Designing a minibinder against a RelE/ParE family toxin

The target is a type II toxin-antitoxin system RelE/ParE family toxin from Enterobacterales, possibly just one domain of it.

Target sequence: MSSYTLRFTRTAEVCLFDIESFKTSTMGTALAARFVDDLFDIIVNSLEADPFRYRYNIELLELGLEAREYLTPQGYRVLYGIDDNVVDVWLILHTRQDIETALWRHMMFR

Starting binder sequence: MSRIEELREQIKRLFRYLRENVGEFFADDPERAERIAANMDEILAGYDEAELELFAAFYLHLVERAQ

The two are predicted to dock like this:
Amino acid sequence: MSSYTLRFTRTAEVCLFDIESFKTSTMGTALAARFVDDLFDIIVNSLEADPFRYRYNIELLELGLEAREYLTPQGYRVLYGIDDNVVDVWLILHTRQDIETALWRHMMFR
Amino acid sequence: MSRIEELREQIKRLFRYLRENVGEFFADDPERAERIAANMDEILAGYDEAELELFAAFYLHLVERAQ
């Protein structure tokens, strides 16, 4: 049984912060923090269990990037890569968000 | 040269190409393009290798689409 180390990139952390900020405006600080904690936990648990279970994202694969996508029950698309026993989570987007627009946003901010 | 250093150099070349040859690339915020160009080394130093792989792939896609 393989053991995996999950890492969240700084970009993925910004994604979580953005989600929390949006949720705070609609449900308040305490509930938004819990929402993001629950989202974080399900991502970690699902990807640690079997990071190869989820298929490649076609849009990113066409860019030449072997990124896989996990669709969470909360409606988020988690884009991540695997290298040896390390799982790098790159982006966490609502499934209605456009991936190129999100990439543009994160690249242009930094 | 390490992989991370190679990625940083690749992104700088691709960004320069986009600025010089794809006029609409930063058309809606040209001041931001100037700030990024002026601070590119500091900006790139703030990303890890996994993030640089993502950004390099995206920049290359934009360049290829422009050609």
């Amino acid at each position: 049984m393989s053991s995996y180390t999950l890492r969240f990139t700084r970009t993925a952390e910004v994604c979580l912060f953005d989600i929390e900020s949006f949720k705070t405006s609609t449900m308040g600080t305490a509930l938004a923090a819990r929402f993001v904690d629950d989202l974080f936990d399900i991502i970690v648990n699902s990807l640690e269990a079997d990071p190869f279970r989820y298929r490649y994202n076609i849009e990113l694969l066409e860019l030449g990037l072997e990124a896989r996508e996990y669709l969470t029950p909360q409606g988020y698309r988690v884009l991540y890569g695997i290298d040896d026993n390390v799982v790098d989570v790159w982006l966490i987007l609502h499934t209605r968000q456009d991936i190129e627009t999100a990439l543009w946003r994160h690249m242009m901010f930094r | 040269m390490s992989r991370i250093e190679e990625l940083r150099e690749q992104i700088k070349r691709l960004f320069r190409y986009l600025r010089e040859n794809v006029g609409e690339f930063f058309a809606d915020d040209p001041e931001r393009a100037e700030r990024i160009a002026a601070n590119m080394d500091e900006i790139l130093a703030g990303y890890d290798e996994a993030e640089l792989e993502l950004f390099a792939a995206f920049y290359l896609h934009l360049v290829e689409r422009a050609q």

All structures and binding outcomes here are computed predictions, with no experiment behind them.

Trial 1. What happens when the binder takes Phe25 to Ile in a loop, Ile36 to Val in helix 2 and Tyr59 to Phe in helix 3? The starting design has no reliable placement on the target, so the old residues have no assignable partners. Prediction: The variant is expected to be a stronger binder and becomes the running best. Ile25 rests on target Trp104, Val36 on Met108, and Phe59 on Trp104 and Met107. Nonpolar side chains plausibly suit this greasy stretch of target helix, though no swap can be credited individually.

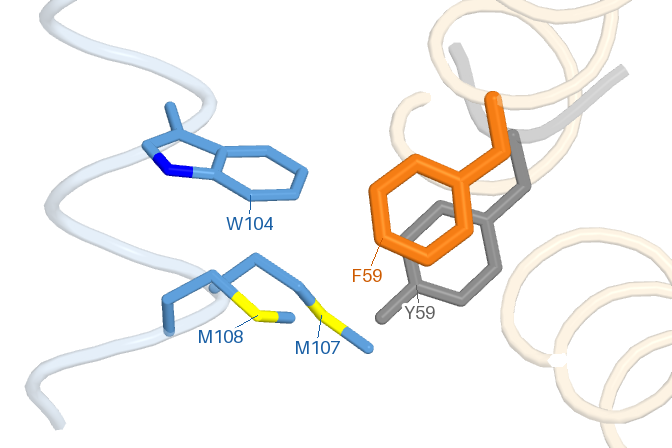
Tyr59 to Phe near target Trp104, Met107 and Met108, with the old side chain gray, the new one orange and target residues blue. In every panel, a dashed line is a polar contact in that particular model; the text goes by what most predictions agree on, which may be fewer bonds.

Trial 2. Binder Phe55 lies against target Leu103 and Met107, and Phe59 against Trp104 and Met107. What do Phe55 to Tyr and Phe59 to Ala do together? Prediction: Expected binding is about the same, so the running best stays. Ala59 has no lasting contact, while Tyr55 hydrogen-bonds to target Thr11 and touches His106 and Met107. Binder Tyr47 gains a hydrogen bond to the Met107 backbone, and Phe58 reaches Met107 too. These gains may offset the missing ring.

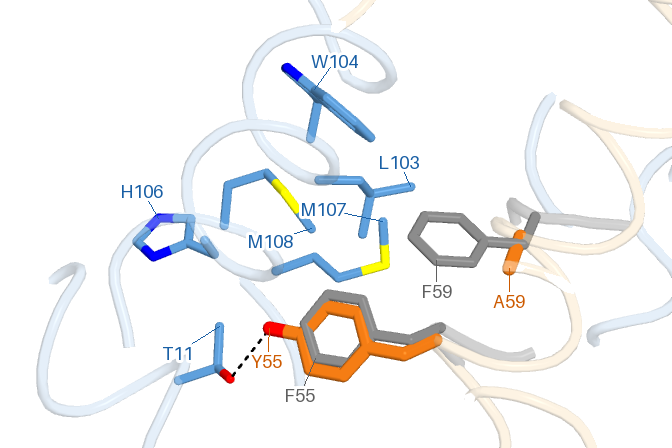
Phe55 to Tyr and Phe59 to Ala, with target Thr11, Leu103, Trp104, His106 and Met107.

Trial 3. How does the binder fare with Arg32 to Phe, Leu54 to Phe and Phe58 to Leu? Arg32 leans on target Phe109. In helix 3, Leu54 meets target Leu65, Trp90 and Leu103, while Phe58 covers Glu100, Leu103 and Trp104. Prediction: This design is expected to be a weaker binder, and it no longer docks convincingly. Every new side chain is hydrophobic, so shape may be the trouble: a ring could crowd position 54, and leucine could underfill position 58.

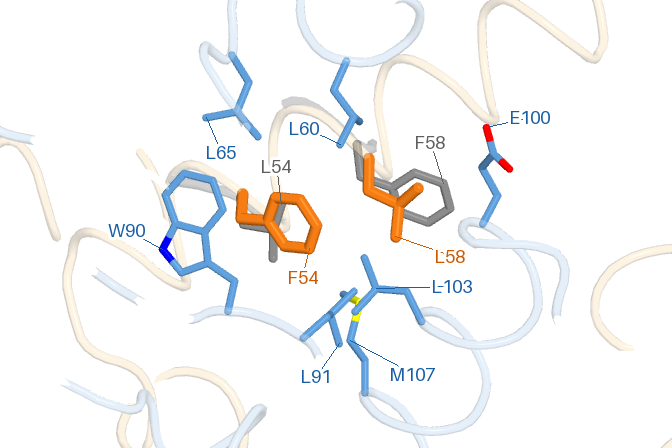
Leu54 to Phe and Phe58 to Leu, with target Leu65, Trp90, Glu100 and Leu103.

Trial 4. What follows from Asp48 to Glu, Phe55 to Tyr and Phe58 to Asp? The binder's loop residue Asp48 grazes target Thr9, Phe55 touches Leu103 and Met107, and Phe58 sits on Glu100, Leu103 and Trp104. Prediction: A much weaker binder is expected, with no dependable placement. Tyr55 is tolerated in trial 2, so Asp58 is the likelier culprit. It would put a negative charge against nonpolar side chains and near the target's acidic Glu100.

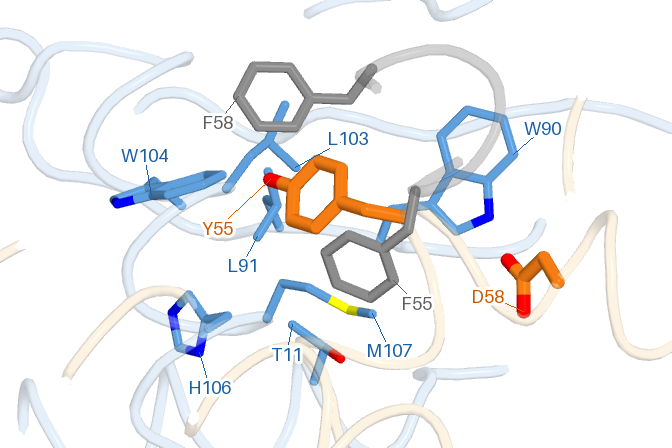
Phe55 to Tyr and Phe58 to Asp, overlaid on the earlier design's pose, with target Thr11, Leu103, Trp104 and Met107.

Trial 5. Binder Ala50, in helix 3, only brushes target Thr9, Asp88 and Trp90. What does Ala50 to Ser do on its own? Prediction: The result is expected to be a stronger binder, and Ser50 joins the running best. The serine hydrogen-bonds to target Trp90. Its hydroxyl adds little bulk and probably satisfies a polar partner that alanine's methyl group cannot.

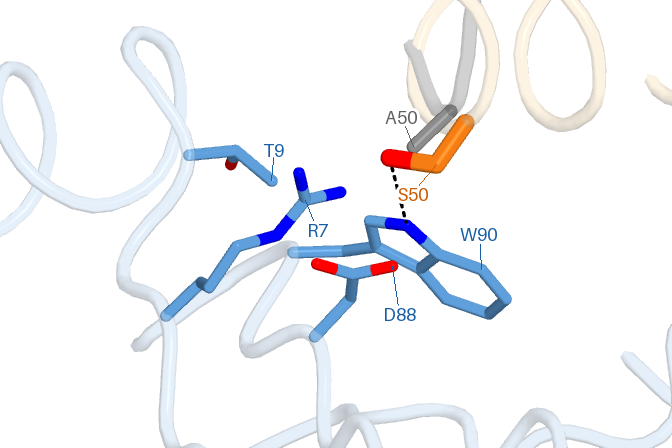
Ala50 to Ser, with target Arg7, Thr9, Asp88 and Trp90.

Trial 6. What is the effect of Ile43 to Val, Phe55 to Met and Ala57 to Val? Binder Ile43, in helix 2, skims target Met107. Phe55 now contacts Leu103, His106 and Met107, and Ala57 touches Leu65. Prediction: The variant is expected to be a much weaker binder. Val43 loses touch, Met55 keeps only Met107, and Val57 shifts to Leu63. Binder Val36 and Phe59 also leave target Met108 and Trp104, respectively, and Tyr47 loses a hydrogen bond to the His106 backbone. The swaps seem to loosen packing well beyond their own positions.

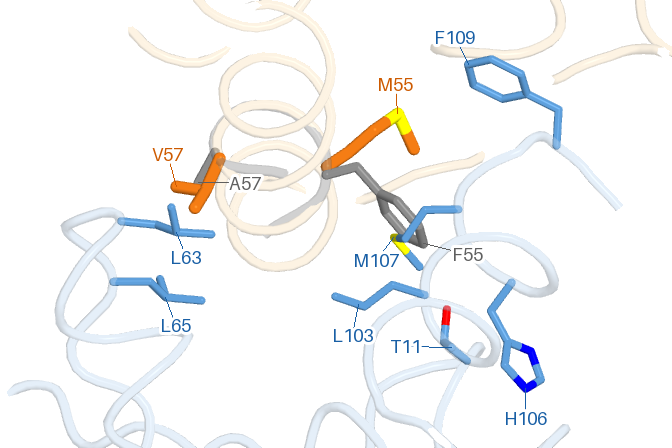
Phe55 to Met and Ala57 to Val, with target Leu63, Leu65, Leu103, His106 and Met107.

Trial 7. How do Ile43 to Leu, Glu51 to Asp and Phe58 to Leu play out? Binder Ile43 lightly touches target Met107, and Phe58 covers Glu100, Leu103 and Trp104. Glu51, in helix 3, rests on Thr9 and hydrogen-bonds to the Thr11 side chain and the backbone of Arg10 and Thr11. Prediction: Expect a much weaker binder, without a settled position on the target. Aspartate keeps the charge but may be too short for those hydrogen bonds. Leu58, shared with trial 3, is also a suspect.

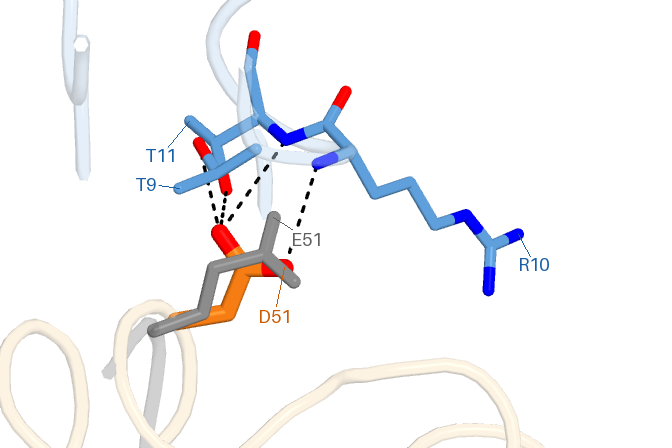
Glu51 to Asp, with target Thr9, Arg10 and Thr11.

Trial 8. Binder Tyr47, in a loop, hydrogen-bonds to the backbone of target His106 and lies against Met107, while Leu62 in helix 3 touches Trp104. What comes of Tyr47 to Met with Leu62 to Gln? Prediction: The pair is expected to make a much weaker binder, with no trustworthy docking. Methionine lacks tyrosine's hydroxyl and glutamine is more polar than leucine, but this trial cannot separate their effects.

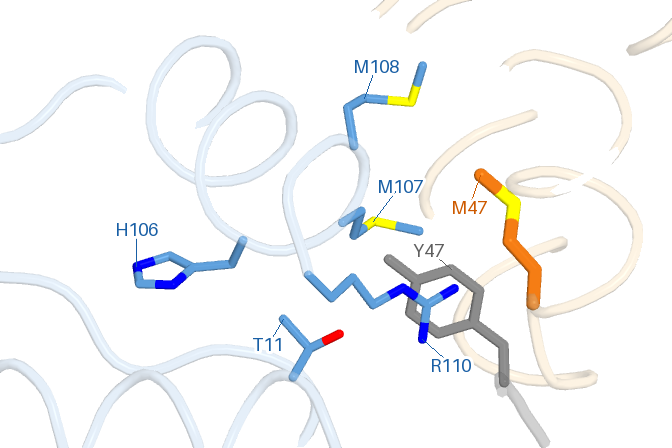
Tyr47 to Met, with target His106, Met107 and Arg110.

Trial 9. What about Tyr47 to Met alone, replacing the residue that bonds to the target's His106 backbone and touches Met107? Prediction: Again a much weaker binder is expected, and its placement is uncertain. This swap is enough to account for trial 8. In the current sequence, the interface appears to depend on the tyrosine's ring, its hydrogen bond or both.

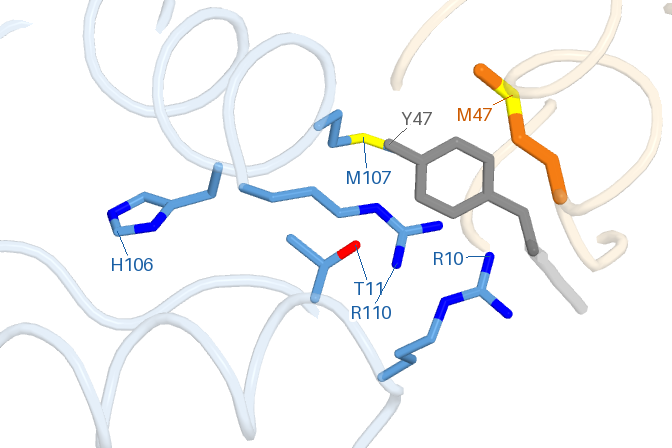
Tyr47 to Met, with target Thr11, His106, Met107 and Arg110.

Trial 10. Where do Gly23 to Pro, Ala37 to Leu and Leu62 to Gln lead? Binder Gly23, in a loop, and Ala37, in helix 2, have no lasting target partners, while Leu62 touches Trp104. Prediction: This combination is expected to be a stronger binder, and all three swaps enter the running best. Gln62 stays on Trp104, and Pro23 and Leu37 make no steady contact. Binder Val36 gains target Met107 as Tyr47 leaves it, and Ser50 settles against Trp90. Proline may stiffen the loop and leucine may firm up the fold, but neither is tested alone.

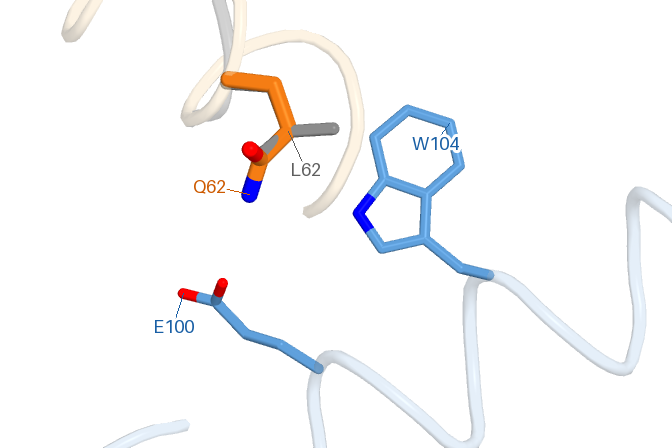
Leu62 to Gln, with target Glu100 and Trp104.

Trial 11. How does the design respond to Glu6 to Gln, Ala33 to Gly and Phe55 to Tyr? Binder Glu6, in helix 1, has no regular contact, Ala33 grazes target Met108, and Phe55 lies on Leu103 and Met107. Prediction: The variant is expected to be a weaker binder. Tyr55 keeps the same partners, without the Thr11 bond of trial 2, and neither Gln6 nor Gly33 holds the target. Binder Leu18 gains target Trp104 as Phe26 loses it, and Gln62 bonds to Glu100. These shifts give no clear explanation, though glycine may destabilize helix 2.

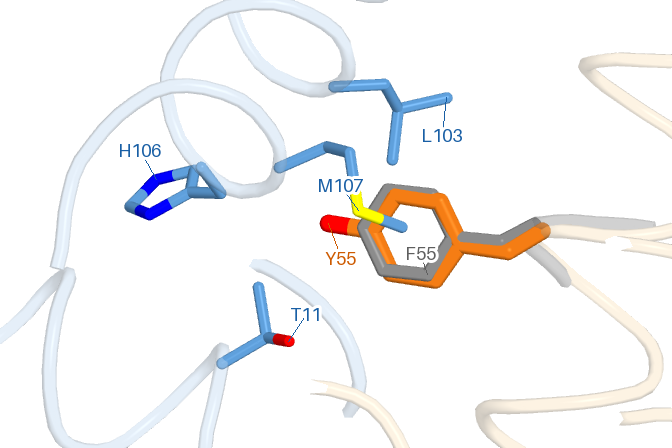
Phe55 to Tyr, with target Thr11, Leu103, His106 and Met107.

Trial 12. Binder Ile43 now touches target Arg110, and Phe58 spans Leu63, Glu100, Leu103 and Trp104. What do Ile43 to Glu and Phe58 to Leu bring? Prediction: A much weaker binder is the expected result, with no credible docked position. Whatever attraction Glu43 might have for Arg110 does not hold the complex together. Every variant replacing Phe58 has lost its placement, which suggests the ring matters, although other swaps always accompany it.

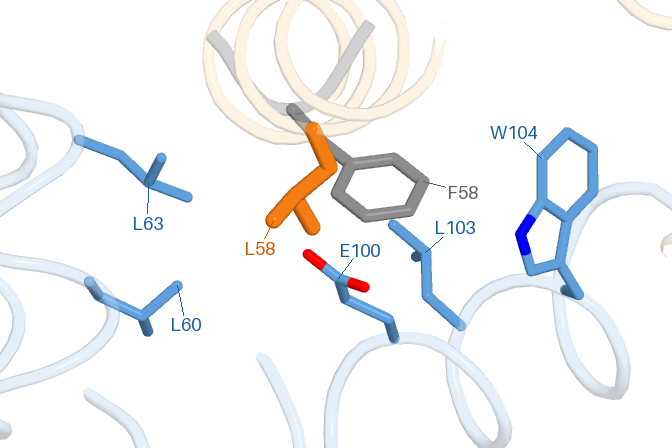
Phe58 to Leu, with target Leu60, Leu63, Glu100, Leu103 and Trp104.

Trial 13. What does Gln62 to Met do by itself, at a binder position that rests on target Trp104? Prediction: It is expected to give a much weaker binder. Met62 still touches Trp104, binder Asp48 gains a salt bridge with target Arg7, and Val36 loses Met107. The contacts do not explain so large a drop. Methionine cannot hydrogen-bond as glutamine does, but neither can the leucine that earlier running bests carry here.

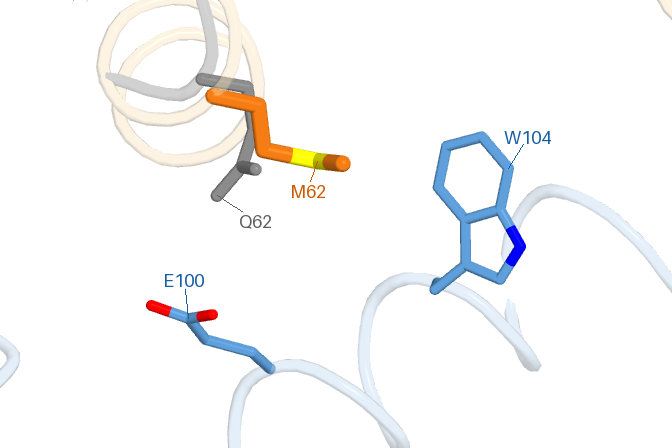
Gln62 to Met, with target Glu100 and Trp104.

Trial 14. Binder Tyr47 still bonds to the target's His106 backbone and now lies against Arg110. What does Tyr47 to Met do in the present running best? Prediction: This time the variant is expected to be a stronger binder, and Met47 is kept. Met47 rests on Arg110, binder Met40 and Ile43 gain Met107, and Glu51 forms a salt bridge with Arg110. Val36 leaves Met107, and Glu51 gives up its bond to the Arg10 backbone. This design differs from that of trial 8 only by Pro23 and Leu37, so one or both may let the interface repack around the flexible methionine.

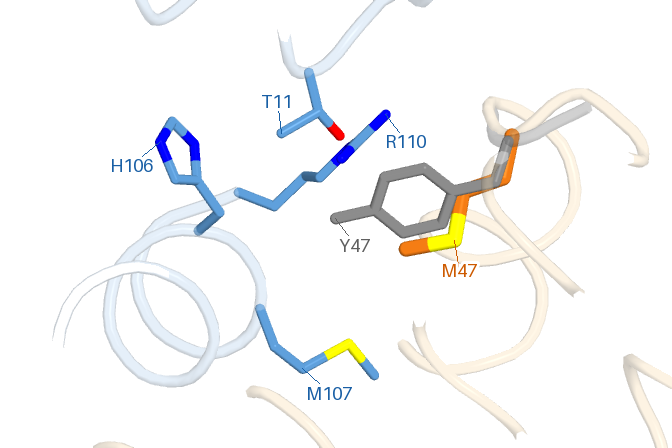
Tyr47 to Met, with target Thr11, His106, Met107 and Arg110.

Trial 15. How does Glu51 to Gln change things? Binder Glu51 touches target Thr9, hydrogen-bonds to the side chain and backbone of Thr11, and pairs with Arg110. Prediction: With this lone swap, the design is expected to be a much weaker binder. Gln51 keeps Thr9 and the Thr11 side-chain bond but loses the backbone bond and salt bridge. Binder Ile43 also leaves target Met107, and Met47 leaves Arg110. Glutamine is nearly the same size as glutamate, so the charged carboxylate is probably what this site needs.

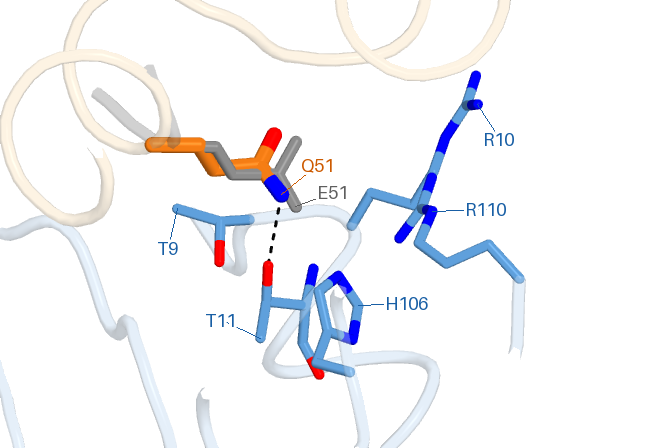
Glu51 to Gln, with target Thr9, Arg10, Thr11 and Arg110.

Trial 16. What results from Arg32 to Gln, Glu51 to Tyr and Phe59 to Met? Binder Arg32 lies on target Met108 and Phe109, Glu51 engages Thr9, Thr11 and Arg110, and Phe59 covers Trp104 and Met107. Prediction: The expectation is a much weaker binder. Gln32 touches Met108 and bonds to its backbone, Met59 keeps only Trp104, and Tyr51 makes just packing contacts, with Thr11, Leu91 and Leu103. Binder Phe15 and Val36 gain target Met107 and Asp48 gains Thr9, while Met47 loses Arg110. Given trial 15, the missing carboxylate is the likeliest cause.

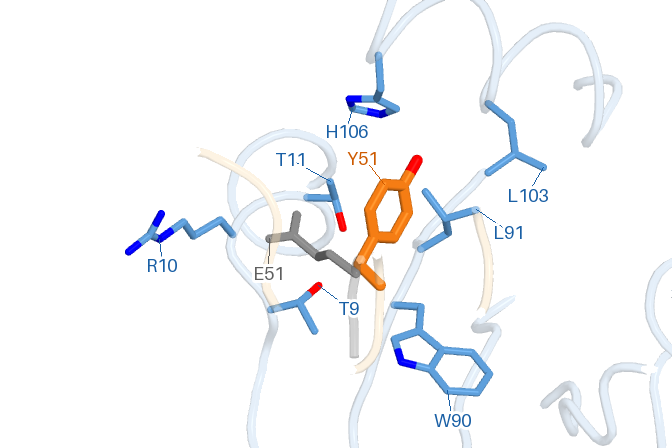
Glu51 to Tyr, with target Thr9, Thr11, Leu91 and Leu103.

Trial 17. Binder Asp29, in a loop, has no stable partner, and His61 in helix 3 touches target Leu63. What do Asp29 to Lys and His61 to Ser do? Prediction: The variant is expected to be an equally good binder, roughly, and neither swap is kept. Lys29 reaches target Phe109, and Ser61 stays on Leu63. Binder Leu18 gains target Trp104 while Ala57 loses Leu65, so the changes may cancel out.

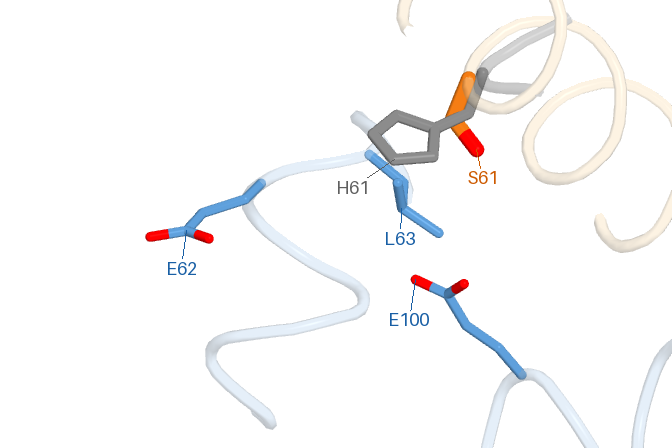
His61 to Ser, with target Glu62, Leu63 and Glu100.

Trial 18. What happens with Ile4 to Pro and Leu14 to Asp, both in the binder's helix 1 and neither in steady contact with the target? Prediction: The design is expected to be a stronger binder, and both swaps are kept. Neither new residue holds the target, though binder Ser50 gains a backbone hydrogen bond to Trp90. Proline and aspartate usually disfavor the body of a helix, so any benefit is probably indirect, and the contacts leave it largely unexplained.

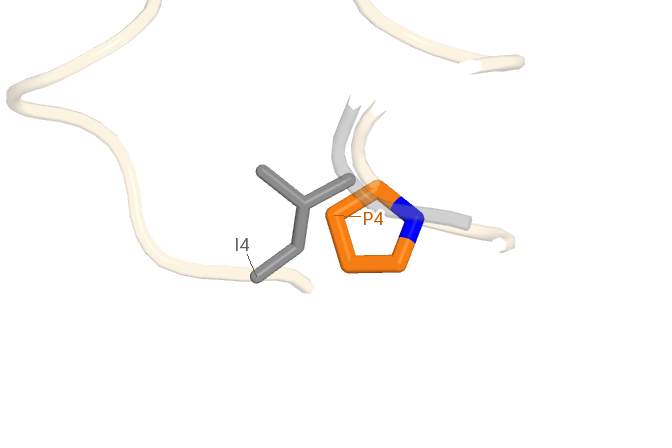
Ile4 to Pro, with no target residue near enough to be drawn.

The best design overall comes from trial 18 and carries the swaps of trials 1, 5, 10, 14 and 18. It has a confidently modelled interface and is expected to be a much stronger binder than the start.

Final binder sequence: MSRPEELREQIKRDFRYLRENVPEIFADDPERAERVLANMDEILAGMDESELELFAAFFLHQVERAQ

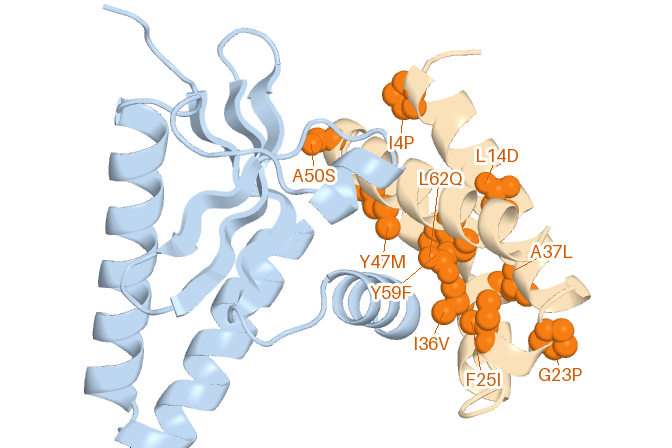
The whole final complex, with the target pale blue, the binder pale orange and side chains that differ from the start as orange spheres.

The predictions favor broad nonpolar cover of target Leu103, Trp104, Met107 and Met108. Binder helix 3 supplies leucine at 54 and phenylalanines at 55, 58 and 59, with Phe58 looking especially hard to replace. Binder Phe15, Ile25, Phe26, Val36, Met40 and Ile43 extend that cover.

Around this core, the predictions favor specific polar side chains. The clearest are a glutamate at binder position 51, for target Thr11 and Arg110, and a small hydroxyl at 50, for Asp88 and Trp90. Binder Gln62 and Arg65 pair with target Glu100 in the final model.

The predictions argue against neutralizing Glu51 or putting methionine at 62 and, less directly, against shortening Glu51 or making position 58 smaller or acidic. They favor methionine at 47 only once Pro23 and Leu37 are present, so a swap is best judged in the sequence that will carry it.